A nanobody against a PAAR motif protein from Burkholderia thailandensis

The surface covered by this nanobody, on a PAAR motif family protein from Burkholderia thailandensis, was made of short strands, their connecting loops and the end of the chain. It mixed exposed backbone with charged, polar and nonpolar side chains.

Target sequence: MFAGFRNQKPRLFATLGSTTERGGQVTTATSGSSLWGRDVACVGDVVTYPDGRKSMIVDGAYFTPMSRTKPIALVGSRLSNGDRIVEAAVF

Starting nanobody: QVQLVESGGGLVQAGGSLRLSCAASGIIFSLYGMAWYRQDPGKQRALVARISRSGILYYDDSVKGRFTISRDNAKNTVHLQMNSLKPEDTAVYYCNARDYRLYKGYWGQGTQVTVSS

Here is the predicted structure of the unmutated complex.
């Protein structure tokens, strides 16, 4: 009975500034939607690393009305280099 | 005046251990992702290990099971415990800190690790 509402994590949107397991950061956010003043990222958006290399978000989920033509990126979304988004942006 | 100061490098025989430390000043340390990179002559720096601000870990496949990254937010330090060292671990190791709010990172000056057979 109690397990149903205990510590369910909502799926967090990836936004401009979200960070990845290998130390990348989302540097484009082209979904056309914003959340709490930050642009929401989608598949195809760019992650930039401290050494200047880049990767691309490759999976996500559709959320109406936010997901016009591309899936919305989430914490957990994979990148083209095998990395993944792991943290929300720091405010 | 952000400063990252690495220490703990040196010469060690294969199979031995070293513990690298990086002391950070001039930042709110708990808001930074911390990493160790290595650089071989003529190559770009390569990520060895990372610990996110929330403690999420990453290791390059070549060091998994041998190296352990950890952070101490109270002391503003990050460490790399390097066990079972091999000659191919020889490199300059750099501490990296990244402020994801400002899209800005900082690098230490590096510490040499040399592993002899």
């Amino acid at each position: 009975m109690f397990a149903g509402f205990r510590n369910q994590k909502p799926r967090l949107f990836a936004t401009l500034g979200s960070t990845t397991e290998r130390g990348g950061q989302v540097t484009t956010a082209t979904s056309g939607s914003s959340l709490w003043g930050r642009d929401v990222a989608c598949v195809g958006d760019v992650v930039t690393y401290p050494d200047g290399r880049k990767s691309m978000i490759v999976d996500g989920a559709y959320f109406t009305p936010m997901s016009r033509t591309k899936p919305i990126a989430l914490v957990g979304s994979r990148l083209s280099n095998g990395d993944r988004i792991v943290e929300a942006a720091v405010f | 005046q952000v400063q990252l100061v690495e220490s703990g490098g040196g010469l060690v025989q294969a199979g031995g251990s070293l513990r690298l430390s990086c002391a950070a000043s001039g930042i709110i340390f708990s808001l930074y992702g911390m990493a160790w990179y290595r650089q071989d002559p003529g190559k770009q720096r390569a990520l060895v290990a990372r610990i996110s601000r929330s403690g999420i870990l990453y290791y390059d496949d070549s060091v998994k099971g041998r190296f352990t990254i950890s952070r101490d937010n109270a002391k503003n330090t990050v460490h790399l415990q390097m066990n079972s060292l091999k000659p191919e671990d020889t490199a300059v190791y750099y501490c990296n800190a990244r402020d994801y709010r400002l899209y800005k990172g900082y690098w230490g000056q590096g510490t040499q690790v040399t592993v002899s057979s």

All structures and binding outcomes here were computed, and none was checked by experiment. Numbering is sequential along each chain and follows no antibody scheme.

In the starting model, the binder's CDR2 loop lay against target residues T20 to G23 and V86 to V90, while CDR3 covered the area around target Q25. The framework reached target R22, P50 and R53. Each variant was made from the parent sequence, meaning the best design up to that point.

The first variant was S54T+Y100E. Binder S54 had hydrogen-bonded to target E87 through both backbone and side chain, while binder Y100 had rested against target T19, G23 and Q25, with hydrogen bonds to the latter two. Predicted affinity decreased, and the complex could not be modelled reliably. Trading a ring for a carboxylate may have cost packing, but the two swaps could not be judged separately.

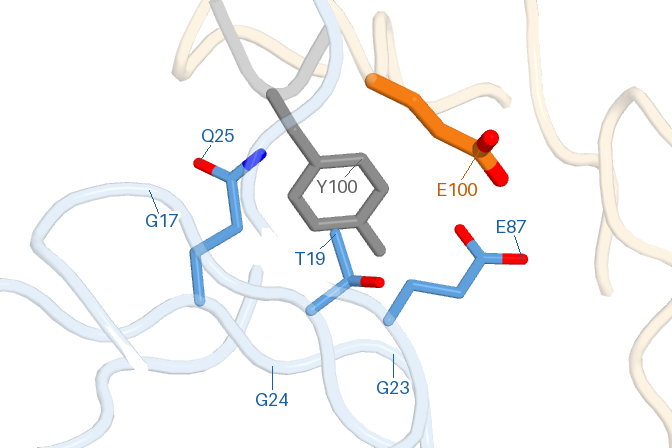
Y100E is shown near target T19, G23 and Q25, with the old side chain gray, the new one orange and target residues blue. These views use one predicted model apiece and draw its polar contacts as dashes; the discussion ignores those that don't recur across predictions.

R53F replaced a CDR2 arginine that had leaned on target V90. The variant was predicted to bind worse and had no dependable placement. Phenylalanine is a plausible neighbor for valine, but this site may have needed the flexibility or charge of arginine, with target E87 nearby.

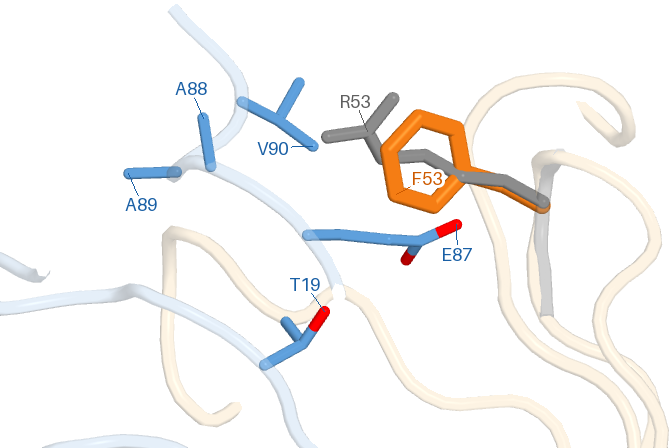
R53F is laid onto the parent's pose beside target E87 and V90.

In CDR3, R98F replaced an arginine that had hydrogen-bonded to target Q25 and touched target P50. Predicted affinity rose. The new ring lay against target Q25, T48, Y49 and P50, and its backbone hydrogen-bonded to Q25. Aromatic rings pack well against proline, and this broader contact probably outweighed the losses between binder Y100 and target G23 and between binder R101 and target V90. R98F was carried forward in the parent sequence.

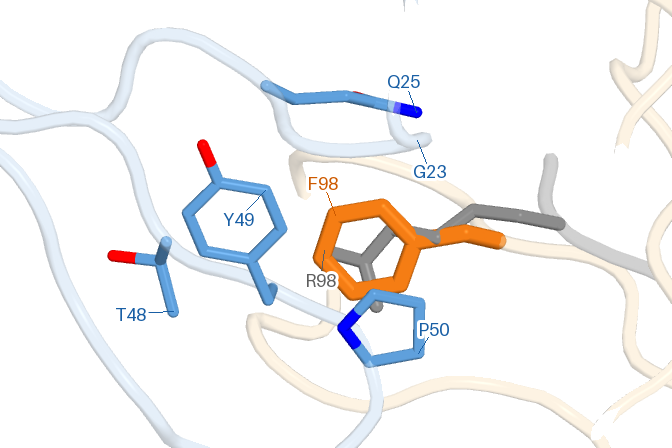
R98F is shown with target Q25, T48, Y49 and P50.

S54R+I56A changed the binder serine that had bonded to target E87 and the isoleucine that had covered target V86. Predicted affinity fell sharply, leaving no trustworthy model of the complex. An arginine near a glutamate can look attractive, but it may have been too long to replace serine's close hydrogen bond. Alanine could also have left the valine uncovered.

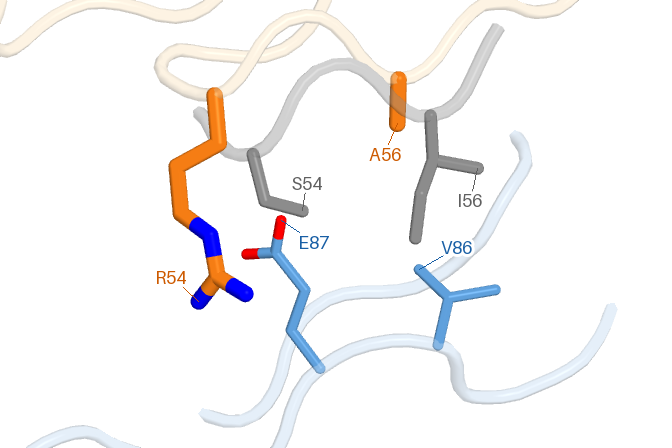
S54R+I56A is shown beside target V86 and E87.

G105L added a side chain to a CDR3 glycine that had only grazed target P50. The swap was expected to hurt badly, and the binder's position became uncertain. So faint a contact did not explain the loss, although crowding or a need for glycine's backbone freedom might.

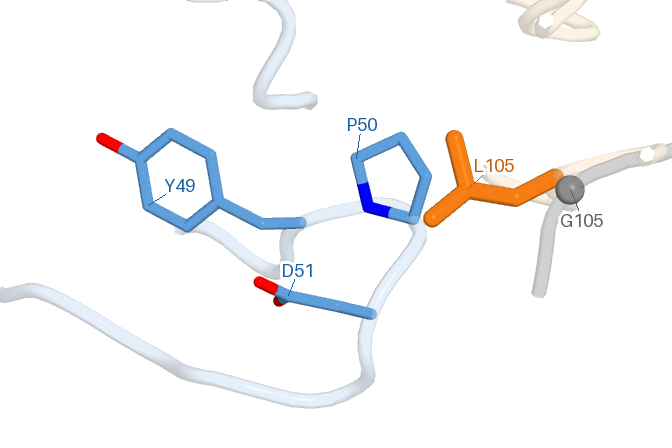
G105L is overlaid on the parent's pose near target Y49, P50 and D51.

Y58K+F98W altered two aromatic residues. Binder Y58 had lain against target E21 and R22, and binder F98 against the patch around target P50. Predicted affinity was much lower, with no reliable pose. Lysine may have been unwelcome beside target R22, or tryptophan too large for the space that phenylalanine filled.

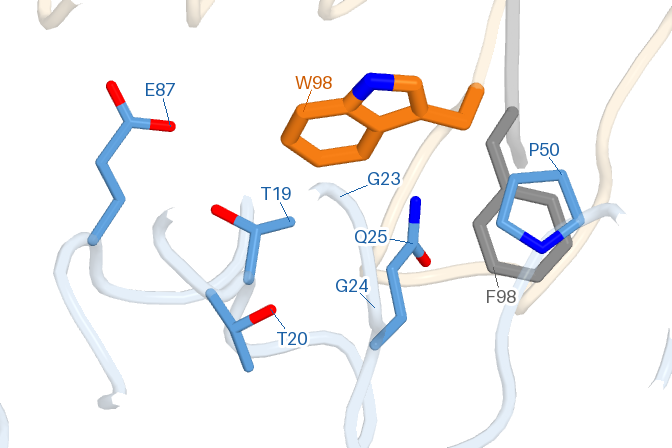
F98W is laid onto the parent's pose near target G23, Q25 and P50.

I56N put an amide in place of the binder isoleucine touching target V86. Predicted affinity decreased greatly, and no clear binding arrangement emerged. Because the two side chains are similar in size, the result suggested a need for nonpolar contact with the valine. The earlier alanine would also have supplied less of that contact.

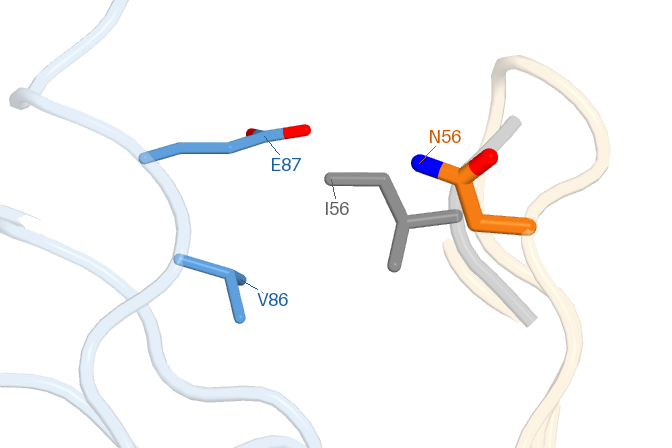
I56N is shown next to target V86 and E87.

L31H+S52T changed a CDR1 leucine that had touched target V90 and a CDR2 serine that had hydrogen-bonded to target E87. This variant was predicted to bind far worse and could not be placed with confidence. Histidine may have been too polar for the valine, or threonine's extra methyl group may have turned its hydroxyl away from the glutamate.

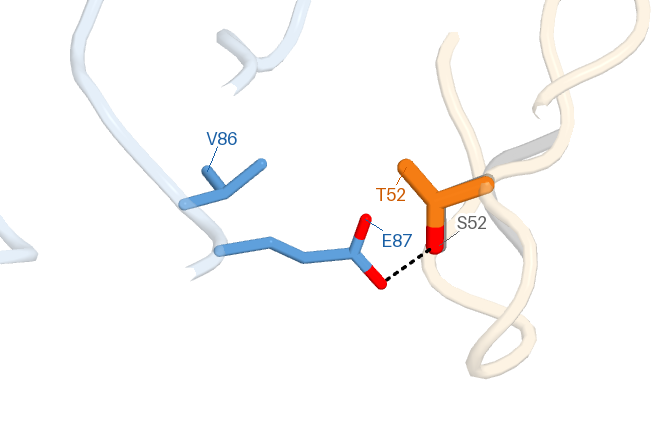
S52T is shown with target V86 and E87.

L31F exchanged the same binder leucine, beside target V90, for a larger nonpolar residue. Predicted affinity was lower, and the new contacts could not be read reliably. The ring may have been hard to accommodate with the rest of the interface unchanged.

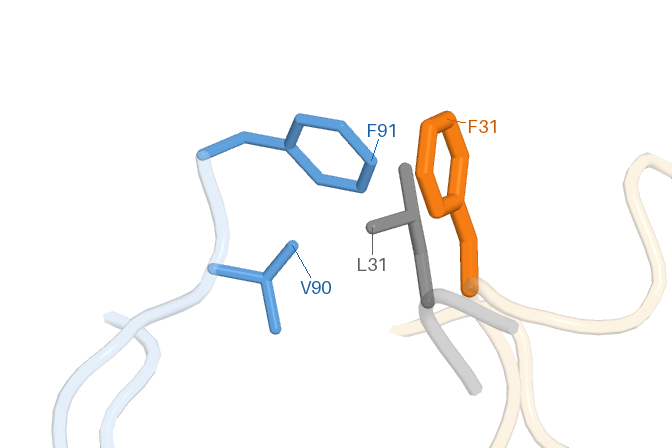
L31F is shown beside target V90 and F91.

R50S shortened a CDR2 arginine that had hydrogen-bonded to the backbone of target T20 and lain along target R22 and G23. Predicted affinity fell steeply, with no convincing pose. Serine was probably too short to reach that stretch of backbone.

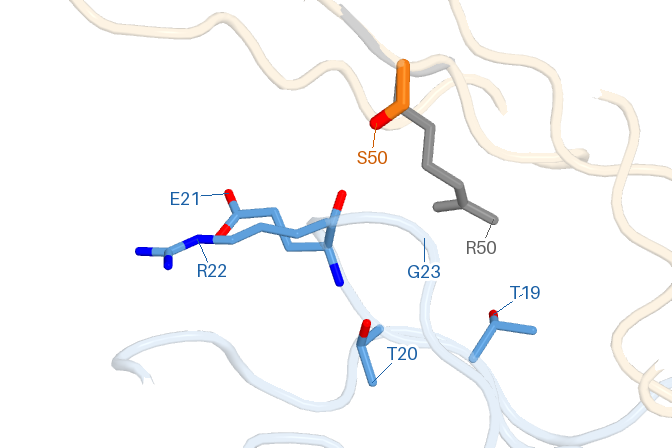
R50S is overlaid on the parent's pose along target T20 to G23.

Y100R replaced the CDR3 tyrosine, which in this parent sequence touched target G17 and Q25 and hydrogen-bonded to target Q25 and R38. The swap was expected to hurt considerably, and the complex was poorly defined. Likely causes were the loss of the flat ring and a new positive charge close to target R38.

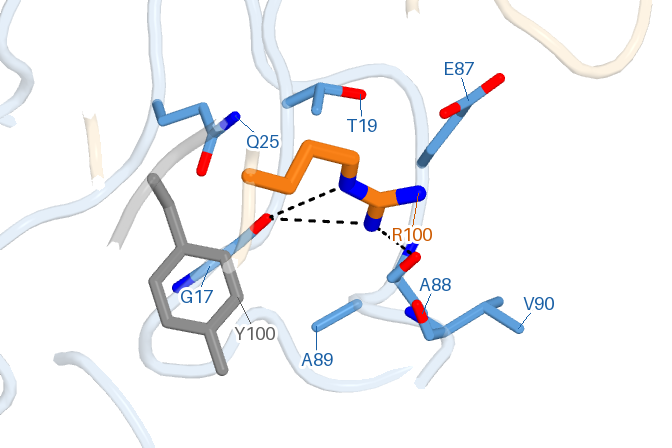
Y100R is shown among target G17, T19, Q25 and V90.

S52K placed a lysine where binder S52 had hydrogen-bonded to target E87. A large decrease in predicted affinity followed, without a dependable pose. The favorable charge apparently could not make up for putting a long side chain where a small one had fitted.

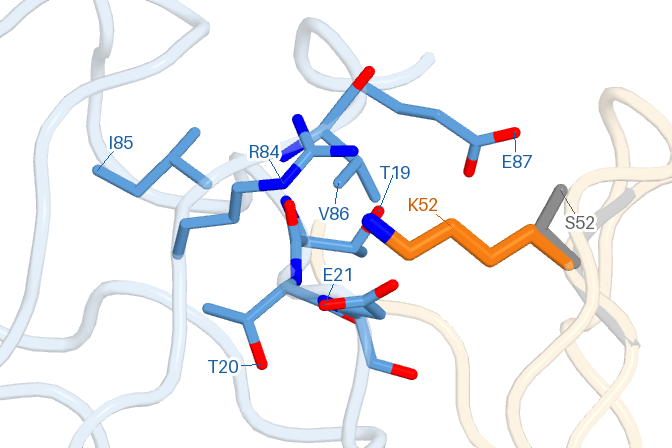
S52K is laid onto the parent's pose near target T20, E21, V86 and E87.

S54D+Y58N changed the binder's other serine on target E87, together with its tyrosine on target E21 and R22. The pair was predicted to bind much worse, and its contacts were unresolved. Aspartate could have repelled the glutamate, while asparagine offered less packing surface than tyrosine. Either might have been enough.

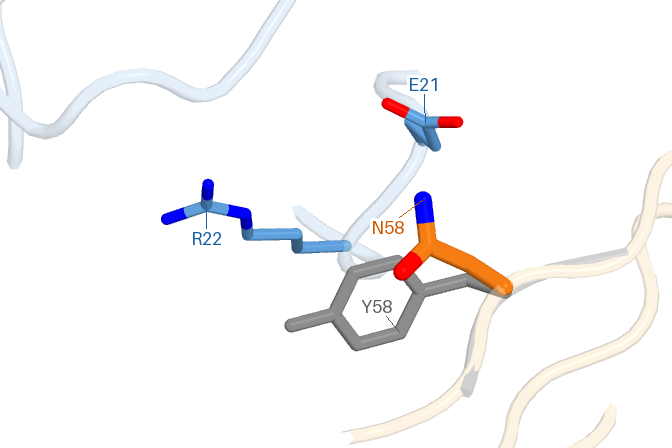
Y58N is overlaid on the parent's pose beside target E21 and R22.

R50L+Y100H replaced the binder arginine bonded to the backbone of target T20 and the tyrosine contacting target G17, Q25 and R38. Predicted affinity was far lower, with no credible placement. Leucine's side chain cannot form hydrogen bonds and histidine has less reach than tyrosine, so both may have contributed.

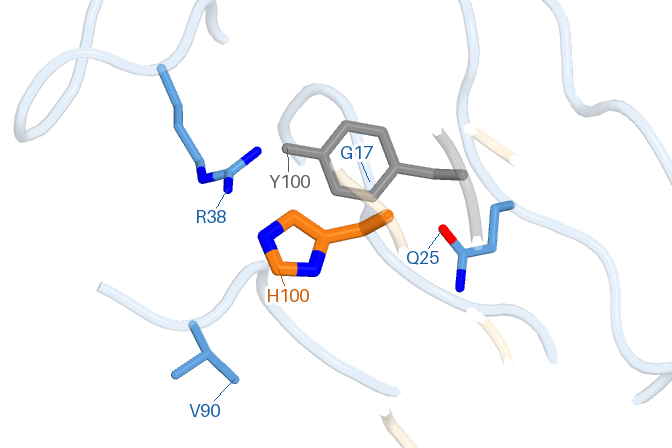
Y100H is shown with target G17, Q25, R38 and V90.

L31F+R50N changed the binder leucine on target V90 and the arginine on target T20, R22 and G23. Predicted affinity increased greatly. Binder F31 touched both V90 and F91 of the target, while binder N50 hydrogen-bonded to the backbone of target E21 and stayed against target R22. Elsewhere, the backbone of binder R53 gained a hydrogen bond to target E87, binder Y100 reached target L16, and binder Y103 bonded to the backbone of target T27.

L31F alone had lowered predicted affinity in the same parent sequence, so adding R50N made the difference. A compact amide may have kept a hold on the target backbone while letting the binder settle in a way that suited the ring. R50N was never tried alone, which left open whether it needed F31. Both swaps joined R98F in the parent sequence.

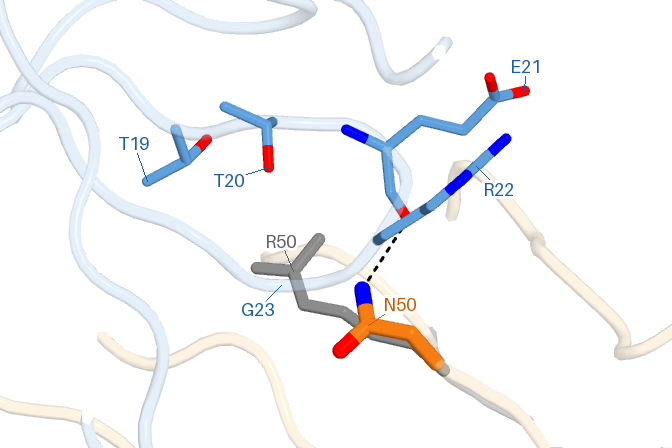
R50N is shown along target T20, E21, R22 and G23.

N50G removed the binder side chain that had bonded to the backbone of target E21 and touched target R22. Predicted affinity fell a long way, and the pose became unreliable. Together with the serine and leucine variants, this suggested that position 50 needed both sufficient reach and a hydrogen-bond donor, as arginine and asparagine provided.

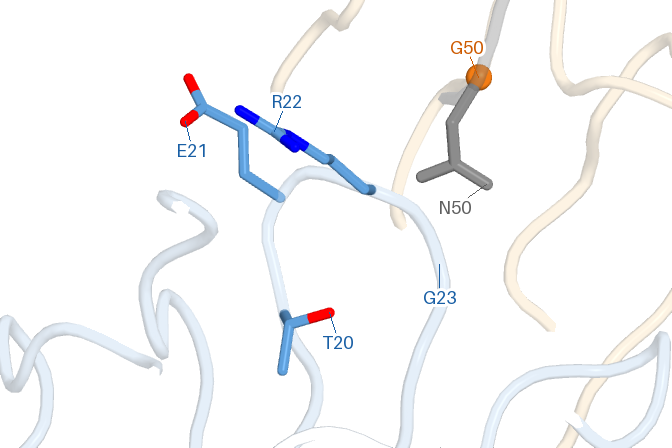
N50G is laid onto the parent's pose near target E21 and R22.

Y32L replaced a CDR1 tyrosine that had rested on target F91. Predicted affinity decreased. The leucine made no lasting contact with the target, binder R53 lost its backbone bond to target E87, and binder F98 lost contact with target T48 and Y49. Binder I56, Y100 and Y103 gained packing against target E87, T19 and Q25, respectively, but this apparently did not compensate. The tyrosine may have helped to hold the whole binder in position, and it stayed in the parent sequence.

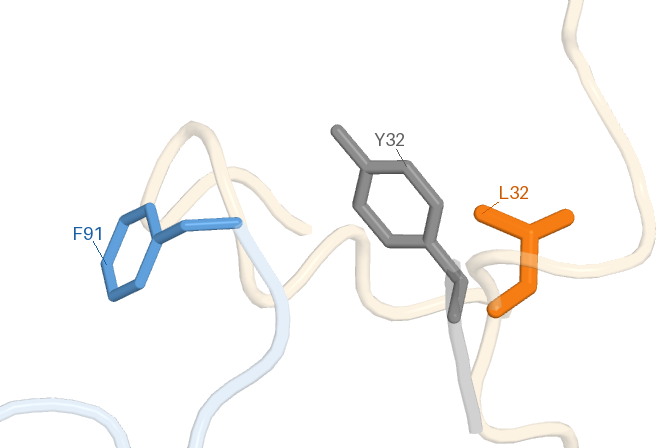
Y32L is shown beside target F91.

The best design overall was L31F+R50N+R98F. It was predicted to bind far better than the starting nanobody, although confidence in its modelled interface was only moderate.

Final nanobody: QVQLVESGGGLVQAGGSLRLSCAASGIIFSFYGMAWYRQDPGKQRALVANISRSGILYYDDSVKGRFTISRDNAKNTVHLQMNSLKPEDTAVYYCNAFDYRLYKGYWGQGTQVTVSS

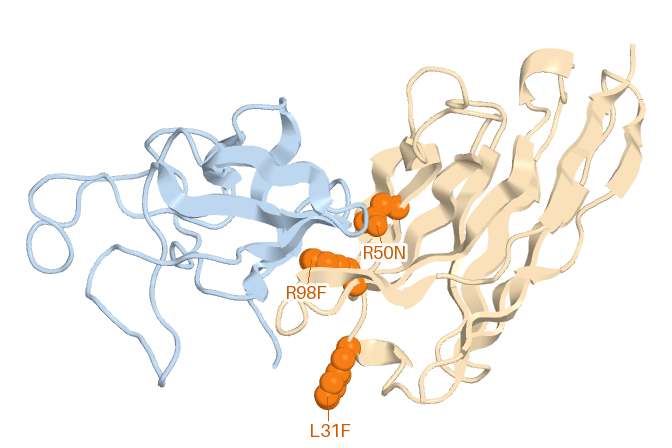
The whole final complex is shown with the target pale blue, the binder pale orange and the side chains that differ from the start as orange spheres.

For this target, the predictions favored aromatic side chains on two patches. Binder F98 covered target Q25 and T48 to P50, while binder F31, Y32 and Y100 gathered around target F91, with Y100 also spanning target L16, G17 and Q25. F31 was favored only alongside N50, whose compact amide bonded to the backbone of target E21. In the rest of CDR2, the predictions favored keeping the small hydroxyls of S52 and S54 on target E87, nonpolar I56 on target V86, and R53, which formed a salt bridge with target E87 in the final model. Binder Y58 stayed against target E21 and R22, though it and S54 were only ever changed in paired swaps.

The predictions argued against long charged residues in place of the binder's serines at 52 and 54, very short side chains at 50, a polar one at 56, charge at 100, bulk at 105 and loss of the ring at 32. Side chains that fitted the local shape and kept close hydrogen bonds fared better than those that merely offered an opposite charge.